# Designing a minibinder against a bacterial DUF4158 domain

The target is a DUF4158 domain-containing protein from bacteria; DUF stands for "domain of unknown function". The binder is a 66-residue minibinder built from short helices. Structures and outcomes alike are computed, not measured: each effect on binding comes from how a structure prediction model rates the interface. Whether any of these designs binds in reality is unknown.

Target sequence: MDEEEWLLRHGLRPDERGLDEVRTLLEEQIRLERRSQGYGDTLLMKLCCVQLFHAGRLDDVPLIWRAKTAGFDAYCSIDVQLLCGAGLSRTNAYLESRQDAESRAALERLLHCEEADDFDGFSPARQSAQYVAYYA

Starting design: MTEEEKDIEELKEALRTLLAYMASKYEYEGGVTPDGAMKTIRRILNKKEFKKVPKSPSAYARKVLK

Predicted complex (target, then binder):
Amino acid sequence: MDEEEWLLRHGLRPDERGLDEVRTLLEEQIRLERRSQGYGDTLLMKLCCVQLFHAGRLDDVPLIWRAKTAGFDAYCSIDVQLLCGAGLSRTNAYLESRQDAESRAALERLLHCEEADDFDGFSPARQSAQYVAYYA
Amino acid sequence: MTEEEKDIEELKEALRTLLAYMASKYEYEGGVTPDGAMKTIRRILNKKEFKKVPKSPSAYARKVLK
Repeated sequence: MDEEEWLLRHGLRPDERGLDEVRTLLEEQIRLERRSQGYGDTLLMKLCCVQLFHAGRLDDVPLIWRAKTAGFDAYCSIDVQLLCGAGLSRTNAYLESRQDAESRAALERLLHCEEADDFDGFSPARQSAQYVAYYA
Repeated sequence: MTEEEKDIEELKEALRTLLAYMASKYEYEGGVTPDGAMKTIRRILNKKEFKKVPKSPSAYARKVLK
């Protein structure tokens, strides 16, 4: 399974069954990449995160963070804005409410990126338009 | 300096930021984030008609800055 086949199968906005398949594939890709850099397909991992971003579910934020932190190439390829499909404020509040080390790390990164103006002009709709153009 | 030469220098600076982040064992010390550096790289590569980011940003950085 590669990025182009996955995109053809599910599009950028999978239905509920498609999203379950996305989560399953992404979990496996994270496992592979954490064993050794390059064992996962980081472009496929990014696409899975884009699909989860479009669904905008806060419950998927930890999974996207795990994907982003699976390795250095994954970190660079998976945009920090992908955590924020439900919106930046809601994502920050969600992560703050979880009170675990993983969520604190993700929140700290979001706050650093905000301070560095990486979220200037950000909205889920604007970010989505960029991904639609990228995958067209 | 031409616009293309400015873009090449900006690209190289963004790639140095990524490699510095990797060399610090993934610690952020303020300033340009690795996420911001990747945004710059994508923007410049789009100007050069490369639609997609390289599969391995780390390998790409080492090749370009060699």

The site on the target mixes helices and loops. Its middle is greasy and aromatic, with F72, Y75 and C76. Charged residues surround it: K46, K68 and R109 are positive, while E3, D73, D79 and D118 are negative. Y134 lies near the target's C-terminal end.

Each variant below changes the current lead, which is replaced only when a variant is predicted to bind better.

## 1. T33S

How much does a single methyl group matter at T33, in the loop before binder helix 2? The binder's T33 packs against the target's C113 and hydrogen-bonds to D118. Serine keeps the hydroxyl but is smaller.

Result: predicted binding is weaker, and the starting design remains the lead. The model gives no reliable placement for S33. Losing the methyl group may cost some packing against C113.

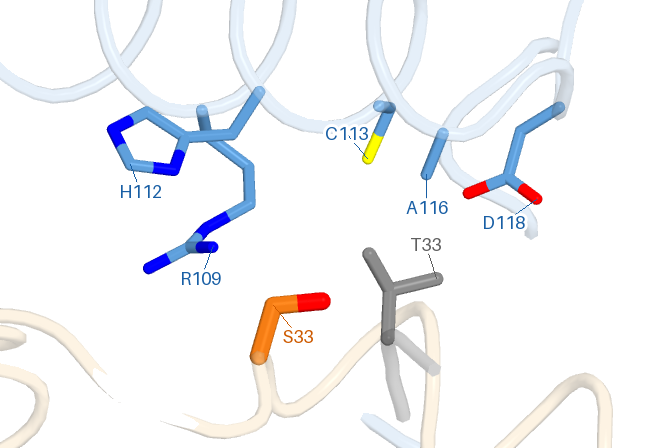
Close-up of T33S, with the old side chain in gray, the new one in orange and target residues R109, H112, C113, A116 and D118 in blue. Here and below, any dashes link polar atoms that lie close in one sampled model; the text follows the consensus of the predictions, so the two can differ.

## 2. L18Y/R42E/K51R

What happens when three helices change at once? On binder helix 1, L18 packs on the target's C76. On helix 2, R42 forms a salt bridge with D79 and hydrogen-bonds to the backbone of C76 and S77, though it also sits near the like-charged K46. On helix 3, K51 hydrogen-bonds to the backbone of A136.

Result: the variant is predicted to bind much worse, so the lead stands. None of the new side chains is placed with confidence. R42E puts a negative charge where D79 had a positive partner, a likely problem, but the three substitutions cannot be separated here.

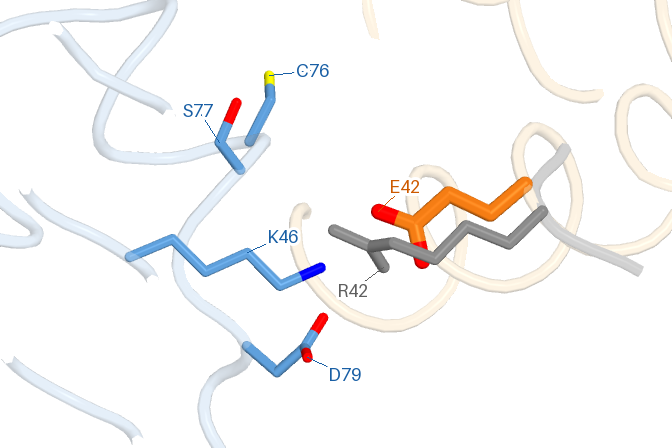
Close-up of R42E, laid onto the earlier design's pose, with target residues K46, C76, S77 and D79.

## 3. P34I

Can a larger, greasy side chain replace proline at the start of binder helix 2? P34 packs on the target's Y75.

Result: this substitution is predicted to destabilize the complex strongly, and the lead is unchanged. I34 has no dependable pose. Isoleucine is not an obvious mismatch for Y75, so the contacts leave this loss unexplained.

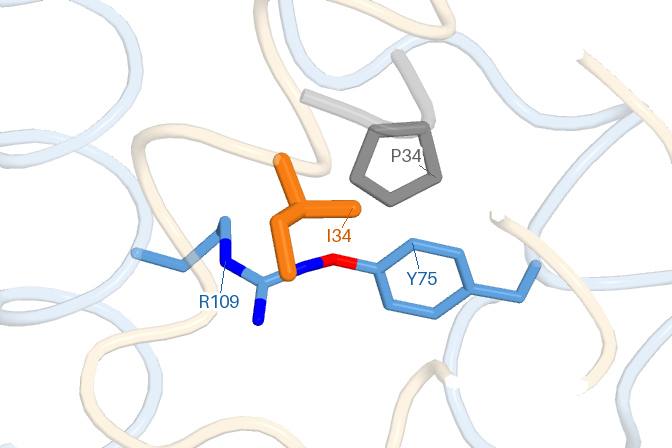
Close-up of P34I, laid onto the earlier design's pose, with target residues Y75 and R109.

## 4. K52W

Would an aromatic ring suit binder helix 3 at K52, which packs on the target's Y134?

Result: predicted binding is much weaker, and the lead stays as it was. No trustworthy contacts can be read for W52. Tryptophan is bulky and uncharged, and may fit poorly where a slim, charged lysine sat.

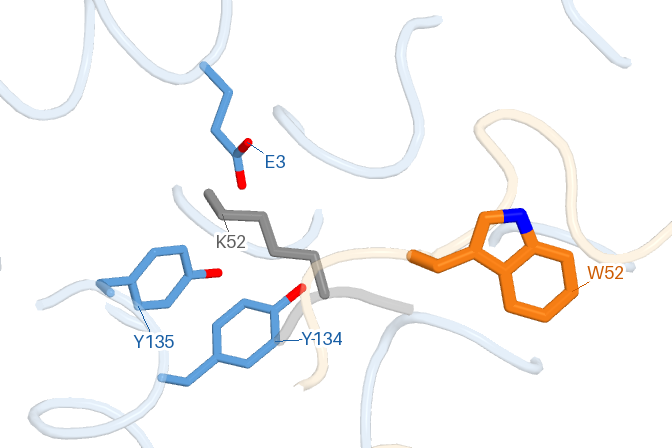
Close-up of K52W, laid onto the earlier design's pose, with target residues E3, Y134 and Y135.

## 5. R42E/K51R

How does this pair behave with L18 left in place? R42 still has its salt bridge to the target's D79 and its hydrogen bonds to the backbone of C76 and S77. K51 still reaches the backbone of A136.

Result: the pair is predicted to impair binding severely, so it is not carried forward. Both new side chains lack a confident position. The loss does not need L18Y. K51R keeps its positive charge while R42E reverses one, which makes R42E the likelier culprit, though the pair is not split.

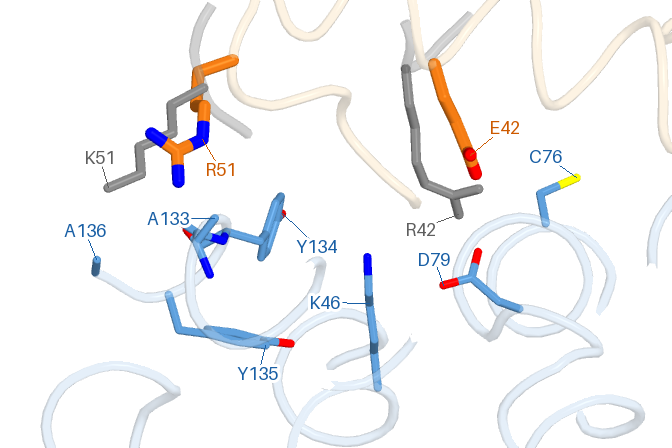
Close-up of R42E/K51R, laid onto the earlier design's pose, with target residues K46, C76, D79, A133, Y134, Y135 and A136.

## 6. M22F/Y26M/Y28R

What if the residues around F72 and H112 are reshuffled? On binder helix 1, M22 packs on the target's F72. In the loop that follows, Y26 packs on F72 as well, and Y28 packs on H112.

Result: the variant is predicted to bind far more weakly, and the lead holds. The model settles on no clear arrangement for the new residues. The loop loses both of its aromatic rings, which may matter, but no single substitution can be blamed.

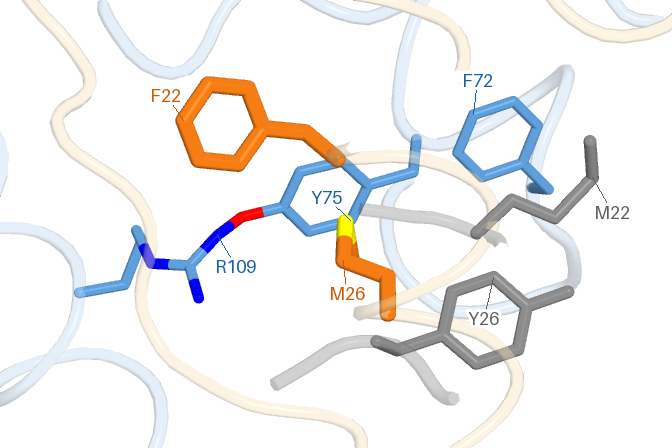
Close-up of Y26M and M22F, laid onto the earlier design's pose, with target residues F72, Y75 and R109.

## 7. Y28W

Does a larger aromatic ring work at loop position 28? Y28 packs on the target's H112.

Result: the substitution is predicted to improve binding, and Y28W becomes the current lead. W28 packs on H112, E115 and A116, while the binder's Y21 gains a hydrogen bond to R109. Tryptophan's greater size probably accounts for the wider contact.

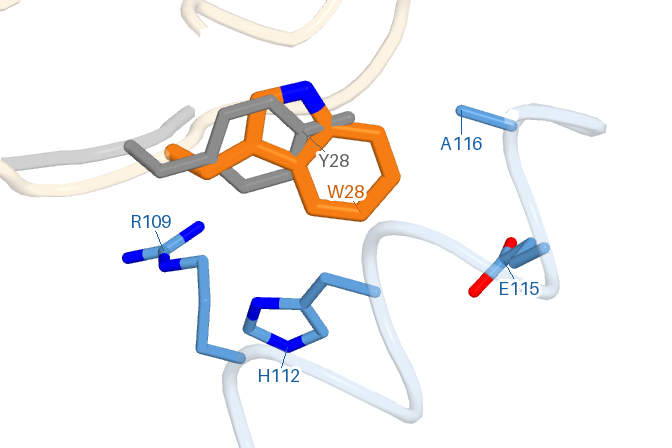
Close-up of Y28W, with target residues R109, H112, E115 and A116.

## 8. Y26W/R42M

Can loop position 26 take a larger ring while R42 gives up its charge? Y26 packs on the target's F72. R42 holds its salt bridge with D79 and its hydrogen bonds to the backbone of C76 and S77.

Result: predicted binding is much weaker, so Y28W remains the lead. Neither new residue is confidently placed. Methionine cannot form a salt bridge with D79, a plausible cause, although Y26W changed at the same time.

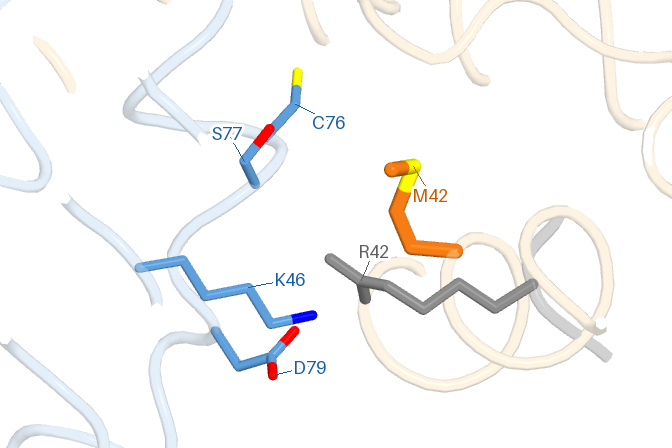
Close-up of R42M, laid onto the earlier design's pose, with target residues K46, C76, S77 and D79.

## 9. Y26W

What does Y26W do by itself? The starting point is the same: Y26 packing on the target's F72.

Result: predicted binding is essentially unchanged, and the lead is kept. W26 packs on F72 and Y75, and its backbone hydrogen-bonds to R109. The binder's P34 now packs on R109, but Y21 loses its contacts with Y75 and R109. These gains and losses may offset each other. With Y26W neutral alone, the loss in the previous trial points to R42M.

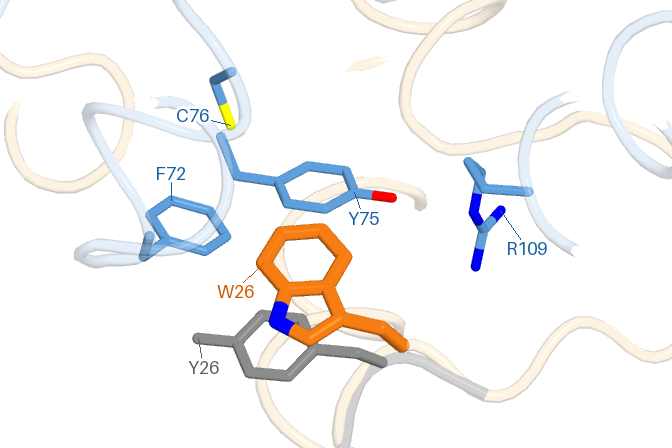
Close-up of Y26W, with target residues F72, Y75, C76 and R109.

## 10. D35F/K52M

Are two charged positions replaceable by greasy ones? On binder helix 2, D35 forms a salt bridge with the target's K68 and packs on V80 and C113. On helix 3, K52 has only slight contact with Y134.

Result: the variant is predicted to destabilize the complex severely and is dropped. The new side chains have no reliable pose. Phenylalanine cannot pair with K68, which may explain much of the loss, but K52M is not ruled out.

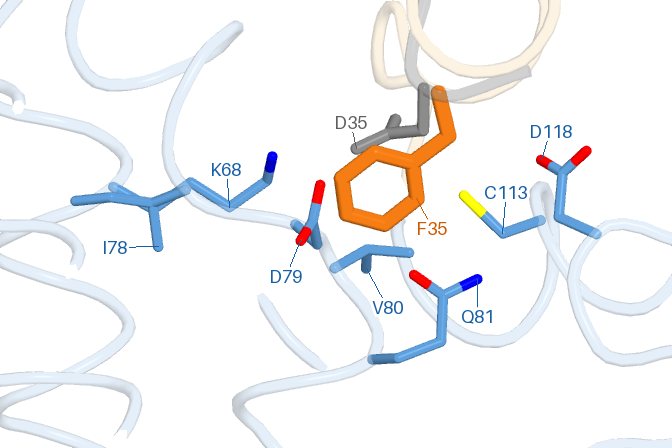
Close-up of D35F, laid onto the earlier design's pose, with target residues K68, I78, D79, V80, Q81, C113 and D118.

## 11. Y21F/G36L

Does Y21 need its hydroxyl, and is there room for a side chain at G36? On binder helix 1, Y21 packs on the target's Y75 and hydrogen-bonds to Y75 and R109. On helix 2, G36 lies at the edge of contact with D118.

Result: the variant is predicted to bind much worse, and the lead stands. Neither residue can be placed with confidence. Phenylalanine cannot make tyrosine's hydrogen bonds, and leucine adds greasy bulk near D118; either could be responsible.

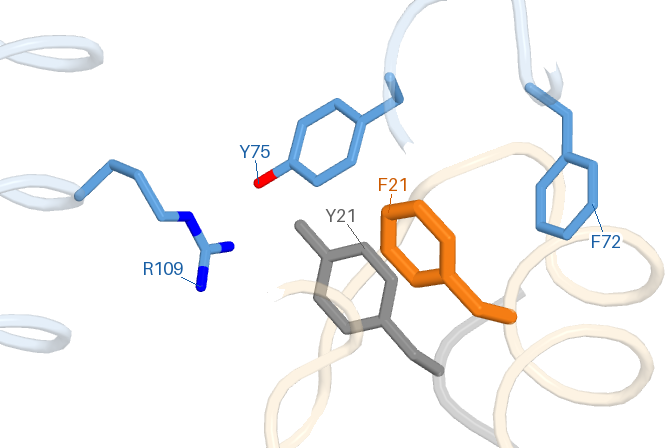
Close-up of Y21F, with target residues F72, Y75 and R109.

## 12. W28Y/D35S

What if position 28 returns to tyrosine while D35 becomes a small polar residue? W28 packs on the target's H112, E115 and A116. D35 pairs with K68 and packs on V80 and C113.

Result: predicted binding is far weaker, leaving the lead in place. No firm contacts emerge for either residue. This variant equals the starting design plus D35S. Since the start trailed the lead less severely, the extra loss points to D35S, which removes the charge facing K68.

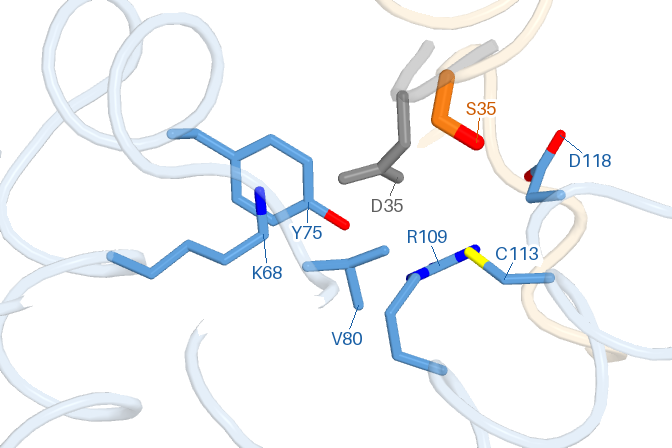
Close-up of D35S, laid onto the earlier design's pose, with target residues K68, Y75, V80, R109, C113 and D118.

## 13. Y26W/P54D

Can a quiet position on binder helix 3 be put to work? P54 has no steady contact with the target, while Y26 packs on F72.

Result: the variant is predicted to bind much more tightly and becomes the current lead. D54 forms a salt bridge with the target's K46, packs on K46 and S77, and hydrogen-bonds to S77 and Y134. W26 packs on T69, G71 and F72. Elsewhere, D35 and K47 gain hydrogen bonds to the backbone of V80 and A133, while L18 loses C76, Y21 loses R109 and W28 loses E115. Y26W was neutral alone, so the gain likely depends on P54D, whose negative charge suits K46.

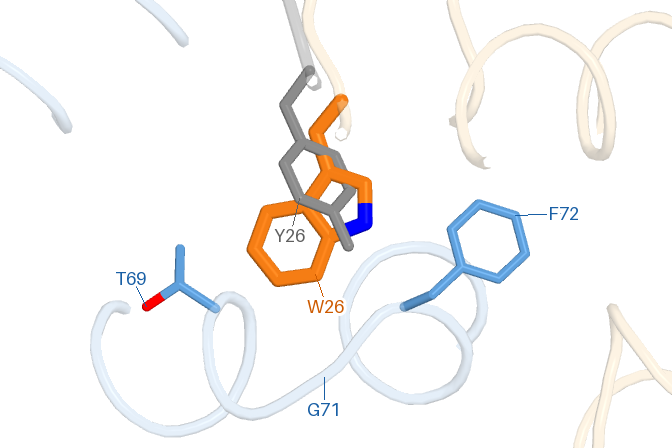
Close-up of Y26W, with target residues T69, G71 and F72.

## 14. P34I/F50L/K51R

How does P34I fare in the new lead, alongside two changes on binder helix 3? P34 packs on the target's Y75, F50 packs on Y134, and K51 packs on Y134 while forming a salt bridge with E3.

Result: the variant is predicted to stabilize the complex and becomes the lead. I34 packs on Y75 and C76, R51 keeps K51's contacts, and L50 has little contact with Y134. L18 regains C76, D35 regains C113, and K39 hydrogen-bonds to the backbone of D118. K47 loses its bond to A133, and D54 loses one to S77. Isoleucine's greasy surface may help at C76, but the credit is shared, and P34I did badly alone in the starting design.

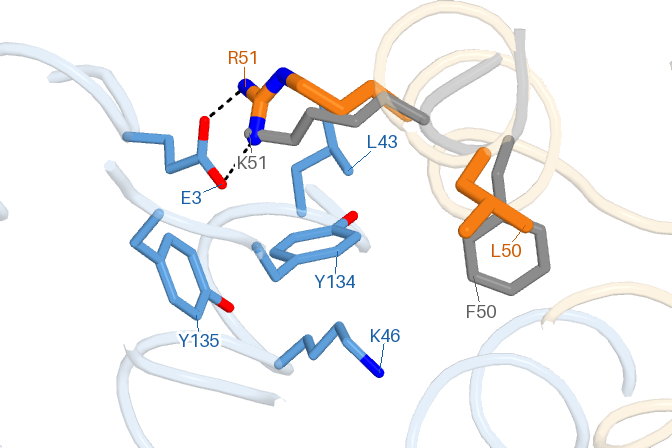
Close-up of K51R and F50L, with target residues E3, L43, K46, Y134 and Y135.

## 15. D35Y/S56T

Can D35 become aromatic, with a methyl group added at S56? D35 pairs with the target's K68, hydrogen-bonds to the backbone of V80 and packs on V80 and C113. In the loop before binder helix 4, S56 hydrogen-bonds to D73.

Result: predicted binding is much weaker, so the lead is unchanged. The new residues have no clear placement. Tyrosine lacks the negative charge that faces K68, a probable cause, while the part played by S56T is unresolved.

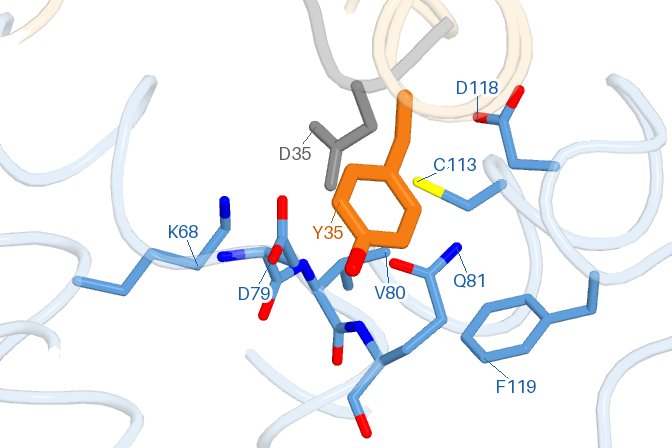
Close-up of D35Y, laid onto the earlier design's pose, with target residues K68, D79, V80, Q81, C113, D118 and F119.

## 16. E29D/I34Y/P57A

What do a shorter acid, a larger ring and a smaller helix start do together? E29, in the loop, has no steady contact. I34 packs on the target's Y75 and C76. At the start of binder helix 4, P57 packs on D73 and C76.

Result: the variant is predicted to impair binding severely and is not kept. D29 still touches nothing steadily, and Y34 packs on Y75 and C76 as before. A57 packs on C76, with a backbone hydrogen bond to D73, while D35 loses its bond to V80. With so much retained, the contacts do not explain the size of the loss.

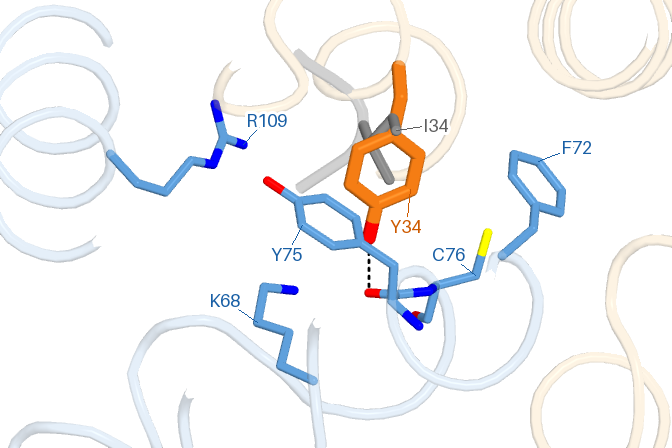
Close-up of I34Y, with target residues K68, F72, Y75, C76 and R109.

## 17. P57M

Is a long, flexible side chain acceptable at position 57? P57 packs on the target's D73 and C76.

Result: this lone substitution is predicted to bind far more weakly, and the lead remains. M57 has no dependable pose. Methionine is larger than proline and may not fit the same space.

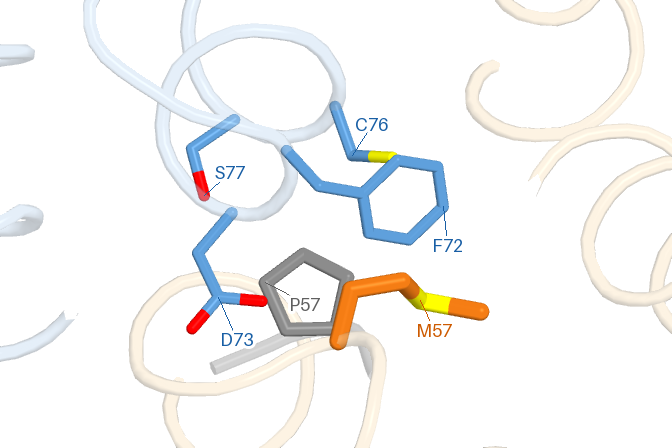
Close-up of P57M, with target residues F72, D73, C76 and S77.

## 18. L18F/K55I/P57Y

Can bulkier or greasier residues take over at three positions? L18 packs on the target's C76, K55 on L43, and P57 on D73 and C76.

Result: the variant is predicted to destabilize the complex strongly, and the lead stands. None of the replacements is confidently positioned. Tyrosine, like methionine, is larger than proline, so P57Y may contribute, but the three are not separated.

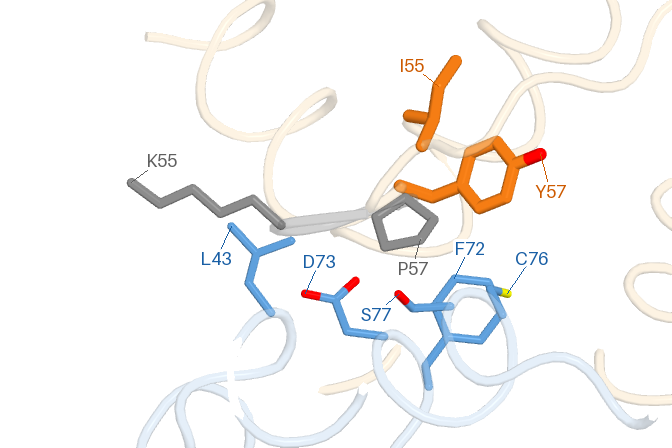
Close-up of P57Y and K55I, with target residues L43, F72, D73, C76 and S77.

## The best design

The best design overall is the variant from trial 14, predicted to bind far better than the start. It carries Y26W, Y28W, P34I, F50L, K51R and P54D.

Final design: MTEEEKDIEELKEALRTLLAYMASKWEWEGGVTIDGAMKTIRRILNKKELRKVDKSPSAYARKVLK

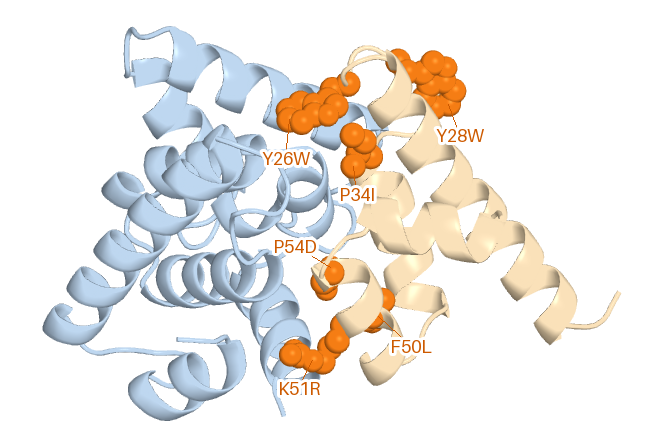
The whole final complex, with the target in pale blue, the binder in pale orange and the side chains that differ from the start as orange spheres.

## What this target wants from a binder

The predictions favor a greasy, partly aromatic center. L18, Y21, M22, W26, I34 and M38 cover the target's F72, Y75 and C76. Tryptophan is accepted at 26 and favored at 28, although W28 is not among the steady contacts of the final model. Isoleucine at 34 depends on context: it failed alone in the start, yet belongs to the best design.

Around that center, charges should match. Position 35 favors aspartate, facing K68; phenylalanine, serine and tyrosine all came with large predicted losses, though never as lone substitutions. Position 42 favors arginine, facing D79; glutamate and methionine both fared badly in combinations. Aspartate at 54 suits K46, and a positive residue at 51 suits E3.

Smaller details count too. The predictions favor threonine over serine at 33, near D118. Serines at 56 and 58 hydrogen-bond to D73, though S56T was never tested alone. Proline looks best kept at 57: methionine alone was much worse, and alanine and tyrosine appeared only in losing combinations.

The things to avoid are losing the charges at 35 and 42, placing tryptophan at 52, and enlarging position 57. G36L and the changes at L18 and K55 also sat in losing variants, but their own effects remain open.